Engineer: Our nanobody covers a surface made mostly of loops, with adjoining helix residues, on the Clp R domain of the probable ATP-dependent Clp protease ATP-binding subunit from Chlamydia pneumoniae.

The target is: FEKFTNRAKQVIKLAKKEAQRLNHNYLGTEHILLGLLKLGQGVAVNVLRNLGIDFDTARQEVERLIGYGPEIQVYGDPALTGRVKKSFESANEEASLLEHNYVGTEHLLLGILHQSDSVALQVLENLHIDPREVRKEILKELET

The starting binder is: EVQLVESGGRLVRTGGSLRLSCAASGSTSSIASMGWFRQAPGKEREVVALITVRVGITWHADFVKGRFTISRDNAKNTVYLQMNSLKPEDTAVYYCAAGGRKSGSSYWGQGTQVTVSS

A model of the two together, with the target as the first chain:
């Protein structure tokens, strides 16, 4: 992930903190979504906010949908799920297709949207946000 | 309140298999996730596997990956741990645990002993 921007790297750090807060010993697409919104900067969060989603609303839906894990003294660093690994691969592919030499928050979000059976997409749909509109708005934002 | 009762722990030989069960009772609608933890003598308690109730996401620790499988029967509010290819280092007290829908909600069973002999 050497092409990840500083903002994209910060999203991953924030996502790991959200997984730890929820007592999850894994990093899922739902945690990446929360990291994007918690960062509050970049193309991805601007699009999500314009479509009516913010960190607090997404956090509440993630908690409602998957809840907390059992509390324990130490969980360690959350391990990447297969869905997150595939999301990162898709993010690199999206950046390549757009002829970008970096992976930004917009590419992370596009990569997550490729994971049609992911919890992040379920969160967006439950909040009445169409993932296809999210994709459209990202691509539109990148062309301007 | 939620009560968790583990069963199925026993002595098995290296290479053997064992299935642990954990039945939840009480206010089970407040359970969001369940999991298995273990503690060997003189060691800290460690997470073995987790499952989320509503969406069924599972996670397994690297030291058991490919050998242990967590599953859940929603109708019975019961979580299982299928343990295959057991090794002496798997010897521990295995605890069932559940997480709630609010921060700080955590429930624990009393544990079941698993002993793996050479």
């Amino acid at each position: 992930f050497e092409k990840f921007t500083n903002r994209a790297k910060q999203v991953i750090k924030l996502a790991k903190k959200e997984a730890q807060r929820l007592n999850h010993n894994y990093l899922g697409t739902e945690h990446i979504l929360l990291g994007l919104l918690k960062l509050g900067q970049g193309v991805a969060v601007n699009v999500l906010r314009n479509l009516g989603i913010d960190f607090d609303t997404a956090r509440q839906e993630v908690e409602r949908l998957i809840g907390y894990g059992p509390e324990i003294q130490v969980y360690g660093d959350p391990a990447l799920t297969g869905r997150v690994k595939k999301s990162f691969e898709s993010a690199n592919e999206e950046a390549s297709l757009l002829e970008h030499n970096y992976v930004g928050t917009e590419h992370l979000l596009l990569g997550i949207l490729h994971q049609s059976d992911s919890v992040a997409l379920q969160v967006l749909e439950n909040l009445h946000i169409d993932p296809r509109e999210v994709r459209k708005e990202i691509l539109k934002e990148l062309e301007t | 309140e939620v009560q968790l009762v583990e069963s199925g722990g026993r002595l098995v030989r290296t290479g053997g298999s064992l299935r642990l069960s954990c039945a939840a009772s009480g206010s089970t609608s407040s359970i969001a996730s369940m999991g298995w933890f273990r503690q060997a003598p003189g060691k800290e308690r460690e997470v073995v596997a987790l499952i989320t109730v509503r969406v069924g996401i599972t996670w397994h620790a690297d030291f058991v990956k490919g050998r242990f499988t967590i599953s859940r029967d929603n109708a019975k509010n019961t979580v299982y741990l299928q343990m295959n290819s057991l090794k002496p280092e798997d010897t521990a007290v295995y605890y069932c645990a559940a997480g709630g829908r609010k921060s700080g909600s955590s429930y624990w069973g009393q544990g079941t002993q698993v002993t793996v002999s050479s």

Analyst: Structures and outcomes here are computed, not measured, with each edit judged by how a prediction model rates the interface. Numbering runs sequentially along each chain, without an antibody scheme. The binder's CDR1 and CDR3 follow target Arg64 through Glu71, while CDR2 reaches target Asn25, Tyr26, Leu65 and Ile66. Each step edits the baseline, the best binder so far.

Engineer: Binder Arg101 hydrogen-bonds to the backbone of target Arg64, and Ser103 rests against target Tyr68. What do R101M and S103Y do?

Analyst: The modelled interface holds level, so neither is kept. Met101 lies against target Arg64 and Gly67, and Tyr103 still meets Tyr68. Added packing may offset the lost bond.

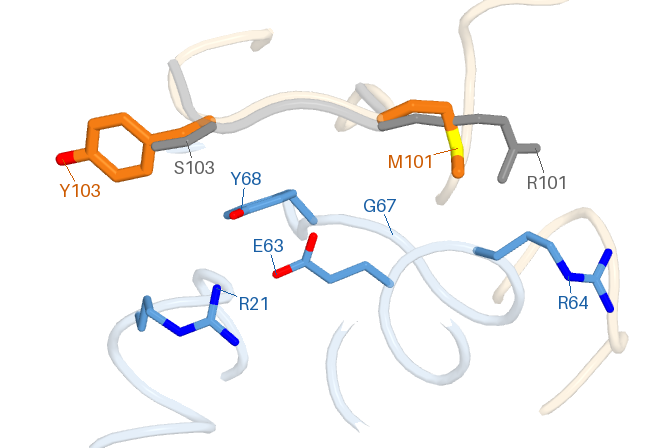
R101M and S103Y near target Arg64, Gly67 and Tyr68, with old side chains gray, new ones orange and target residues blue. The close-ups each come from a single predicted structure, whose polar contacts are dashed; the text follows the consensus of the predictions, so the two can differ.

Engineer: What about G99W with R101W? Binder Gly99 only grazes target Tyr68, Gly69 and Pro70, while Arg101 has that backbone bond.

Analyst: The calculation strongly disfavors the pair, and it is dropped. No reliable pose emerges. Tryptophan may not fit where glycine sat, but either edit could be responsible.

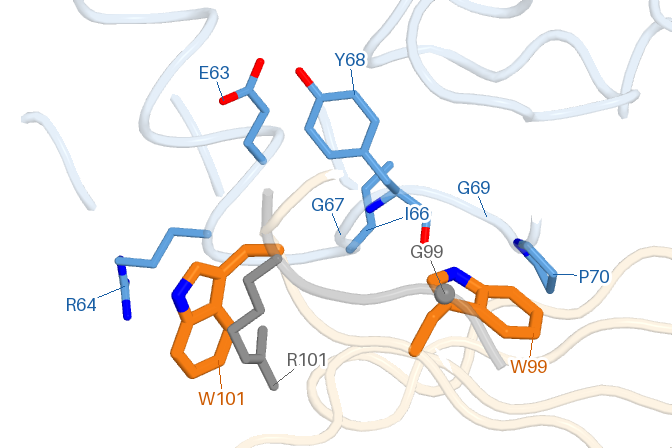
G99W and R101W near target Arg64 and Ile66 through Pro70.

Engineer: Binder Ser33 bonds to the backbone of target Tyr68, and Ile57 touches target Val119. How do S33I and I57T fare?

Analyst: The modelled interface improves, and both enter the baseline. Ile33 lies along target Ile66 through Gly69, while Thr57 hardly reaches Val119. Broader nonpolar contact may outweigh the lost hydrogen bond, though neither edit is isolated.

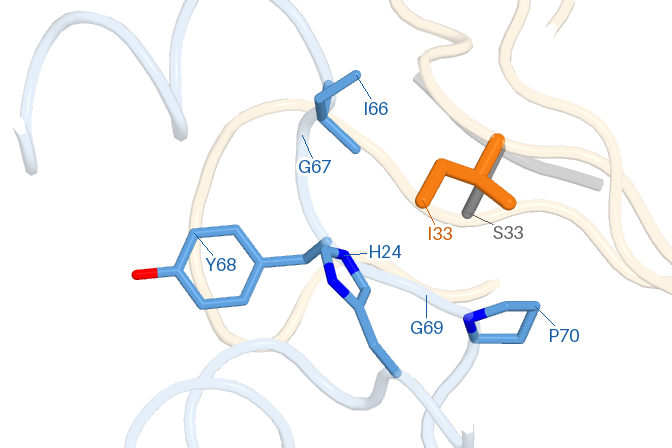
S33I beside target Ile66 through Gly69.

Engineer: And G100Y with S106N? Binder Gly100 and Ser106 hydrogen-bond to the target backbone at Tyr68 and Glu71, respectively.

Analyst: That design is predicted to bind more weakly and is set aside. Both bonds survive, but binder Val55 leaves target Leu65 and Ile66, and Arg101 loses its bond to target Arg64. The binder may shift to accommodate the larger residues.

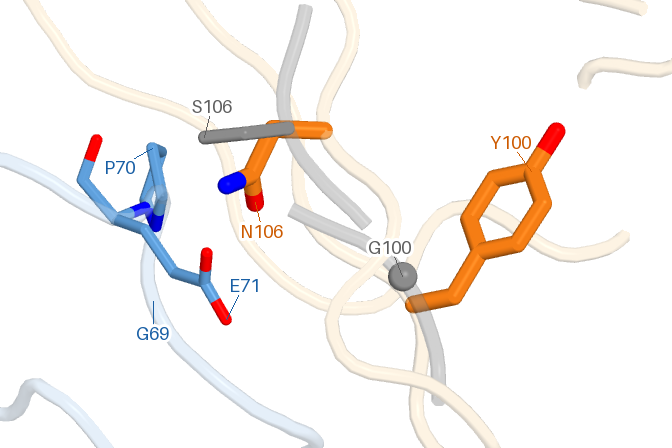
S106N and G100Y with target Gly69, Pro70 and Glu71.

Engineer: Binder Ala98 and Gly99 both sit at the fringe of target Pro70. What happens with A98V and G99M?

Analyst: The result is far inferior by the score, so the baseline stands. There is no dependable pose to inspect. This step again enlarges position 99, suggesting that space there is tight.

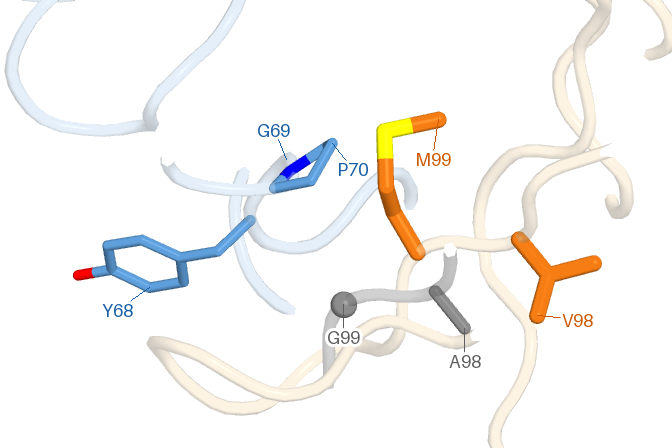
G99M and A98V near target Tyr68, Gly69 and Pro70.

Engineer: Take I33F and G100W. Binder Ile33 lines target Ile66 through Gly69, and Gly100 pairs backbone to backbone with target Tyr68.

Analyst: The modelled interface deteriorates sharply, and neither is kept. The binder cannot be placed with confidence; large rings plausibly hold it away from the target loop.

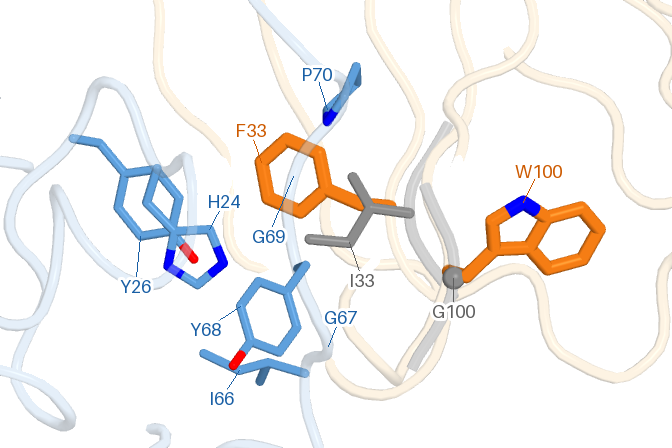
I33F and G100W near target His24, Tyr26 and Ile66 through Pro70.

Engineer: What of I33S with S106T? Binder Ile33 covers that same stretch, and Ser106 bonds to the backbone of target Glu71.

Analyst: The calculation has no clear preference, so the baseline stays. Ser33 regains its bond to target Tyr68, and Thr106 keeps its own while touching target Pro70 and Glu71. This cautions against crediting Ile33 alone for the earlier gain.

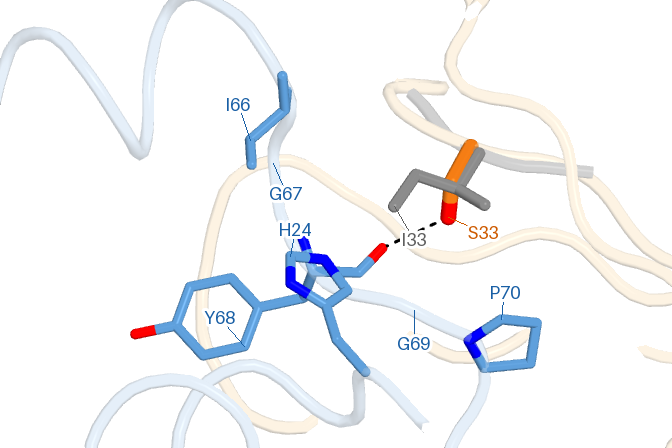
I33S beside target Gly67, Tyr68 and Gly69.

Engineer: Suppose I33S comes with K102R instead. Binder Ile33 lies along the loop, whereas Lys102 only brushes target Tyr68.

Analyst: Predicted binding is about the same, and neither is adopted. Ser33 again bonds to the target backbone, and Arg102 stays peripheral. Serine's hydrogen bond may roughly substitute for isoleucine's packing.

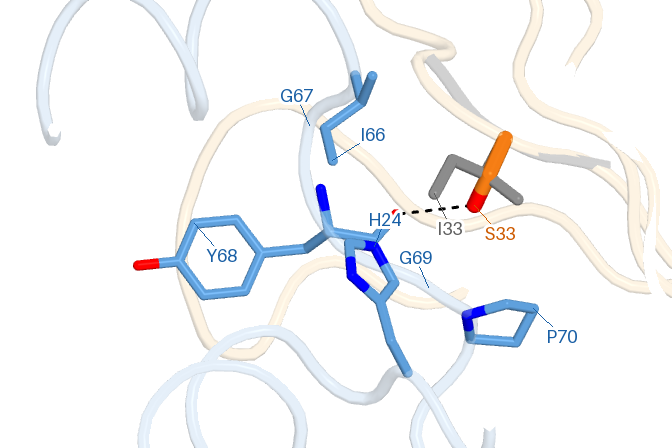
I33S with target His24 and Ile66 through Pro70.

Engineer: Binder Ala97 sits against target Pro70, and Ser103 against target Tyr68. How do A97V and S103V do?

Analyst: They are predicted to destabilize the complex greatly, leaving no trustworthy pose, and are discarded. Since position 103 accepted tyrosine, branched Val97 crowding the target proline is the likelier cause, though unproven.

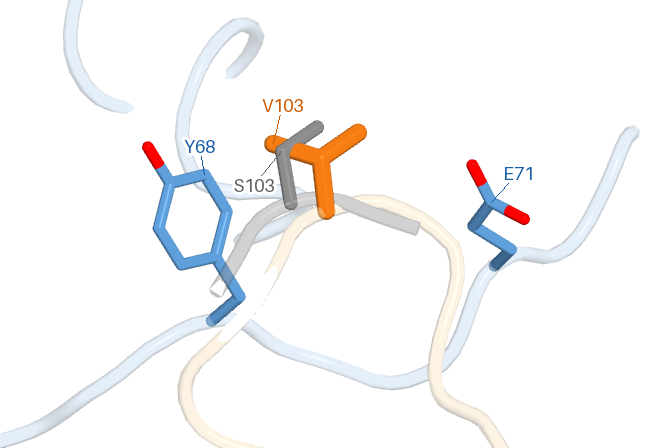
S103V near target Tyr68 and Glu71.

Engineer: And K102R with G104S? Binder Lys102 skims target Tyr68, and the Gly104 backbone bonds to target Glu71.

Analyst: It is about a tie by the score, so the baseline holds. Arg102 remains marginal and Ser104 makes no consistent contact, suggesting that the lost bond is dispensable.

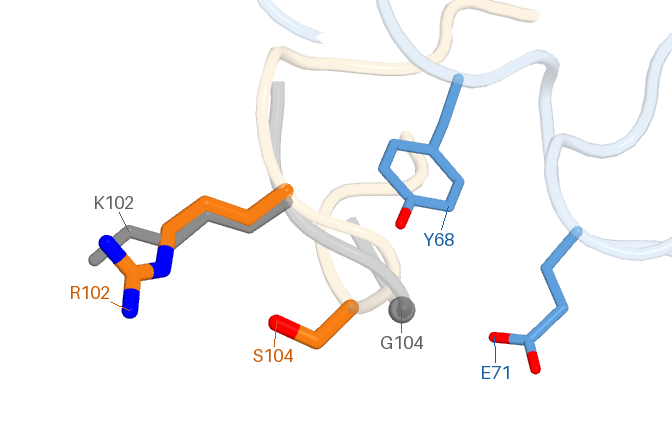
K102R and G104S near target Tyr68 and Glu71.

Engineer: Binder Arg54 is close to target Arg64, also positive, whose backbone bonds to binder Arg101. What do R54L and R101K give?

Analyst: This design is predicted to bind more tightly and becomes the baseline. Leu54 meets target Leu65, and Lys101 lies against target Arg64. Relief of charge repulsion could contribute, as could the new packing at 101.

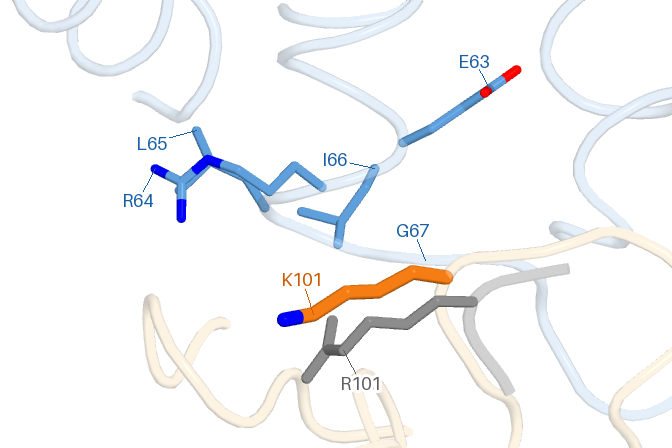
R101K beside target Glu63 through Gly67.

Engineer: Consider L54R with K102Y. Binder Leu54 touches target Leu65, and Lys102 scarcely reaches target Tyr68.

Analyst: The modelled interface is essentially as good as before, and the baseline remains. Arg54 also rests on target Leu65, and Tyr102 stays at the edge. Arginine is evidently tolerated here, which weakens the repulsion explanation.

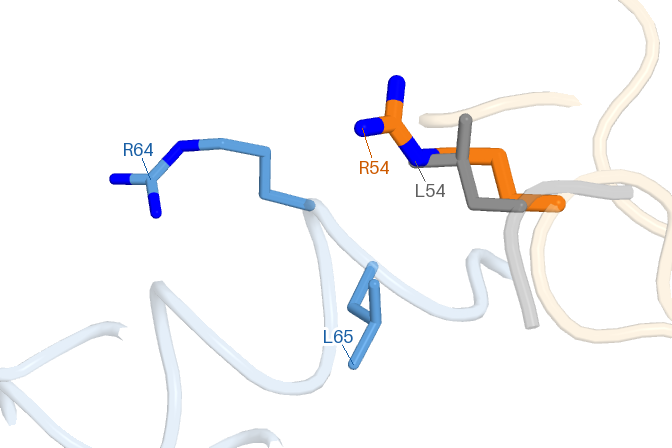
L54R beside target Arg64 and Leu65.

Engineer: What about A32G and G100E? Binder Ala32 grazes target Ile66 and Gly67, and Gly100 has its backbone bond to target Tyr68.

Analyst: The pair is disfavored by the calculation and dropped. Gly32 makes little contact, Glu100 loses the bond, and binder Ser103 comes off target Tyr68. Every replacement of Gly100 has accompanied a setback, so glycine's size or flexibility may help seat CDR3.

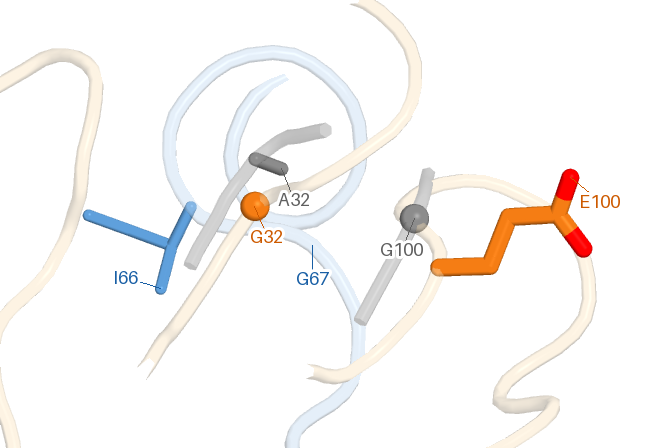
G100E and A32G near target Ile66 and Gly67.

Engineer: Binder Val55 contacts target Leu65, and Ser103 contacts target Tyr68. How about V55M and S103W?

Analyst: Predicted stability hardly moves, and neither is carried forward. Met55 reaches target Val119 and Gln122 instead, while Trp103 stays on Tyr68. Both sites seem to have room for bulk without rewarding it.

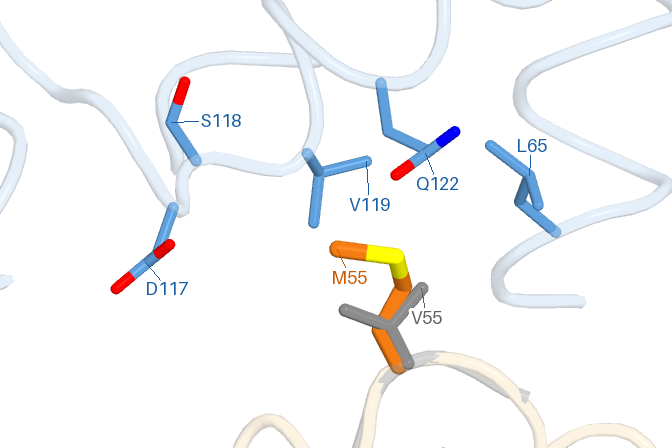
V55M with target Leu65, Val119 and Gln122.

Engineer: And I33A with K102Y? In this baseline, binder Ile33 only lightly touches target Tyr26, Ile66 and Tyr68 through Pro70, and Lys102 brushes Tyr68.

Analyst: Predicted binding is much weaker, so both are rejected. The new residues make only faint contact, while binder Leu50, Lys101 and Ser103 lose target Tyr26, Arg64 and Tyr68, respectively. Tyr102 was tolerated earlier, which points to Ala33, perhaps because it offers neither isoleucine's bulk nor serine's hydroxyl.

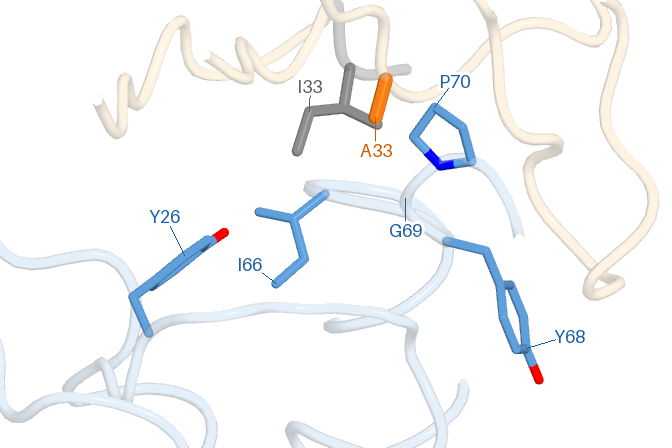
I33A near target Tyr26, Ile66 and Tyr68.

Engineer: Binder Lys101 lies against target Arg64, with Lys102 at the margin of target Tyr68. What do K101W and K102M do?

Analyst: The calculation favors them, and both join the baseline. Trp101 spans target Arg64, Ile66 and Gly67, while Met102 remains peripheral. Binder Ile33 also settles onto target Tyr68 and Gly69. The broad ring probably suits this end of the helix, though Met102 may contribute. The earlier loss with G99W and R101W now points to position 99.

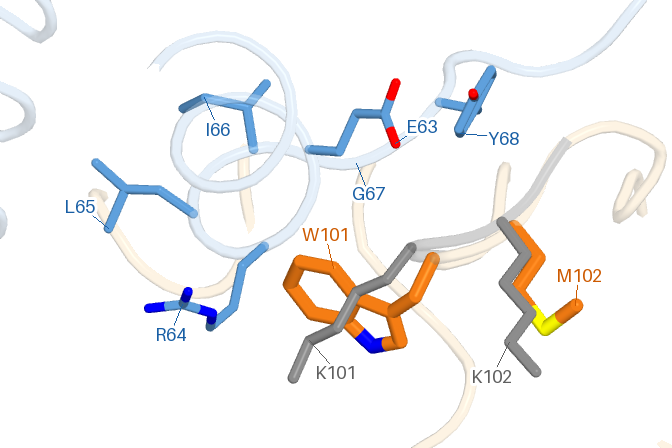
K101W and K102M near target Arg64, Ile66, Gly67 and Tyr68.

Engineer: Take G99Y and S106H. Binder Gly99 skims target Tyr68 through Pro70, and Ser106 touches target Glu71 and bonds to its backbone.

Analyst: The modelled interface deteriorates severely, with no credible pose, and the baseline is retained. Crowding at 99 would again fit, although His106 could share the blame.

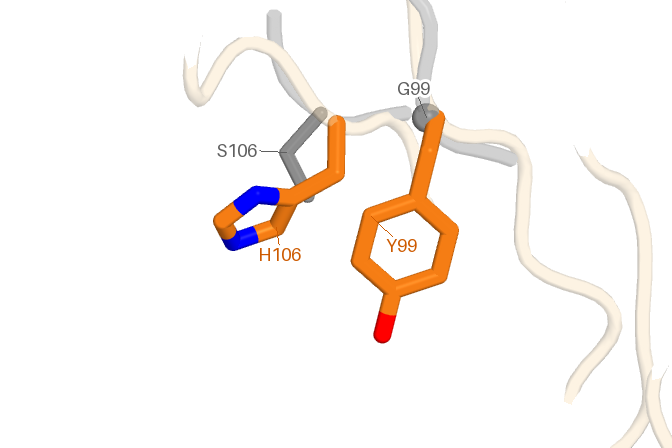
S106H and G99Y, with the previous binder laid onto the new pose.

Engineer: What about L54I with S106T? Binder Leu54 now only grazes target Arg64 and Leu65, and Ser106 still bonds to target Glu71.

Analyst: They are roughly neutral by the score and are not kept. Ile54 touches target Leu65, and Thr106 adds contact with target Pro70 while preserving the bond. These conservative swaps probably do much the same job as the residues they replace.

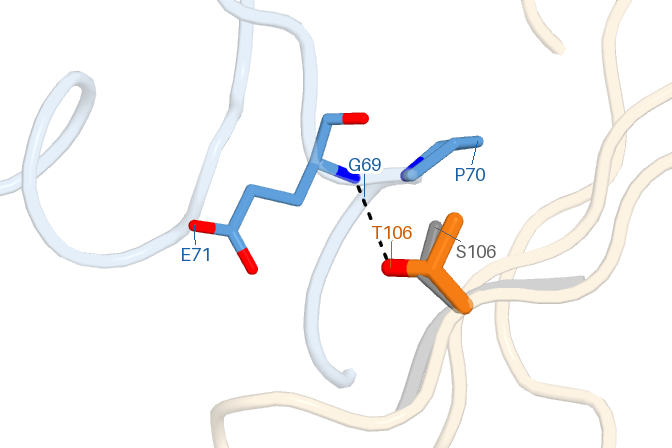
S106T beside target Gly69, Pro70 and Glu71.

Engineer: Which design comes out best overall?

Analyst: The one carrying S33I, R54L, I57T, R101W and K102M. It is far superior to the start by the score, and its interface is confidently predicted.

Its sequence is: EVQLVESGGRLVRTGGSLRLSCAASGSTSSIAIMGWFRQAPGKEREVVALITVLVGTTWHADFVKGRFTISRDNAKNTVYLQMNSLKPEDTAVYYCAAGGWMSGSSYWGQGTQVTVSS

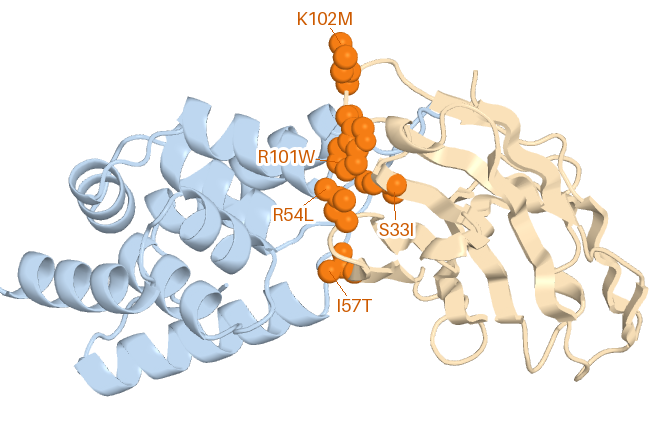
The whole final complex, with the target pale blue, the binder pale orange and side chains that differ from the start as orange spheres.

Engineer: So what does this target want from a binder?

Analyst: The predictions favor nonpolar cover where the target's helix runs into its loop, from Arg64 to Gly69, supplied by binder Ile33, Val55 and Trp101. Serine also appears workable at 33. Binder Phe37, Ala97 and Trp108 surround target Pro70, while Val47, Leu50 and Trp59 of the binder cover target Asn25 and Tyr26. Hydrogen bonds to the target backbone come from binder Gly100 at Tyr68 and from a small hydroxyl residue, Ser106 or Thr106, at Glu71.

Binder positions 54, 102 and 103 tolerate several side chains. The calculations argue against alanine at 33, against replacing Gly100 and especially against enlarging Gly99, with weaker evidence against enlarging Ala97 or Ala98. Those warnings come from paired edits, but together they favor a CDR3 that stays small from 97 to 100, where it follows the target loop, and carries a broad side chain at 101.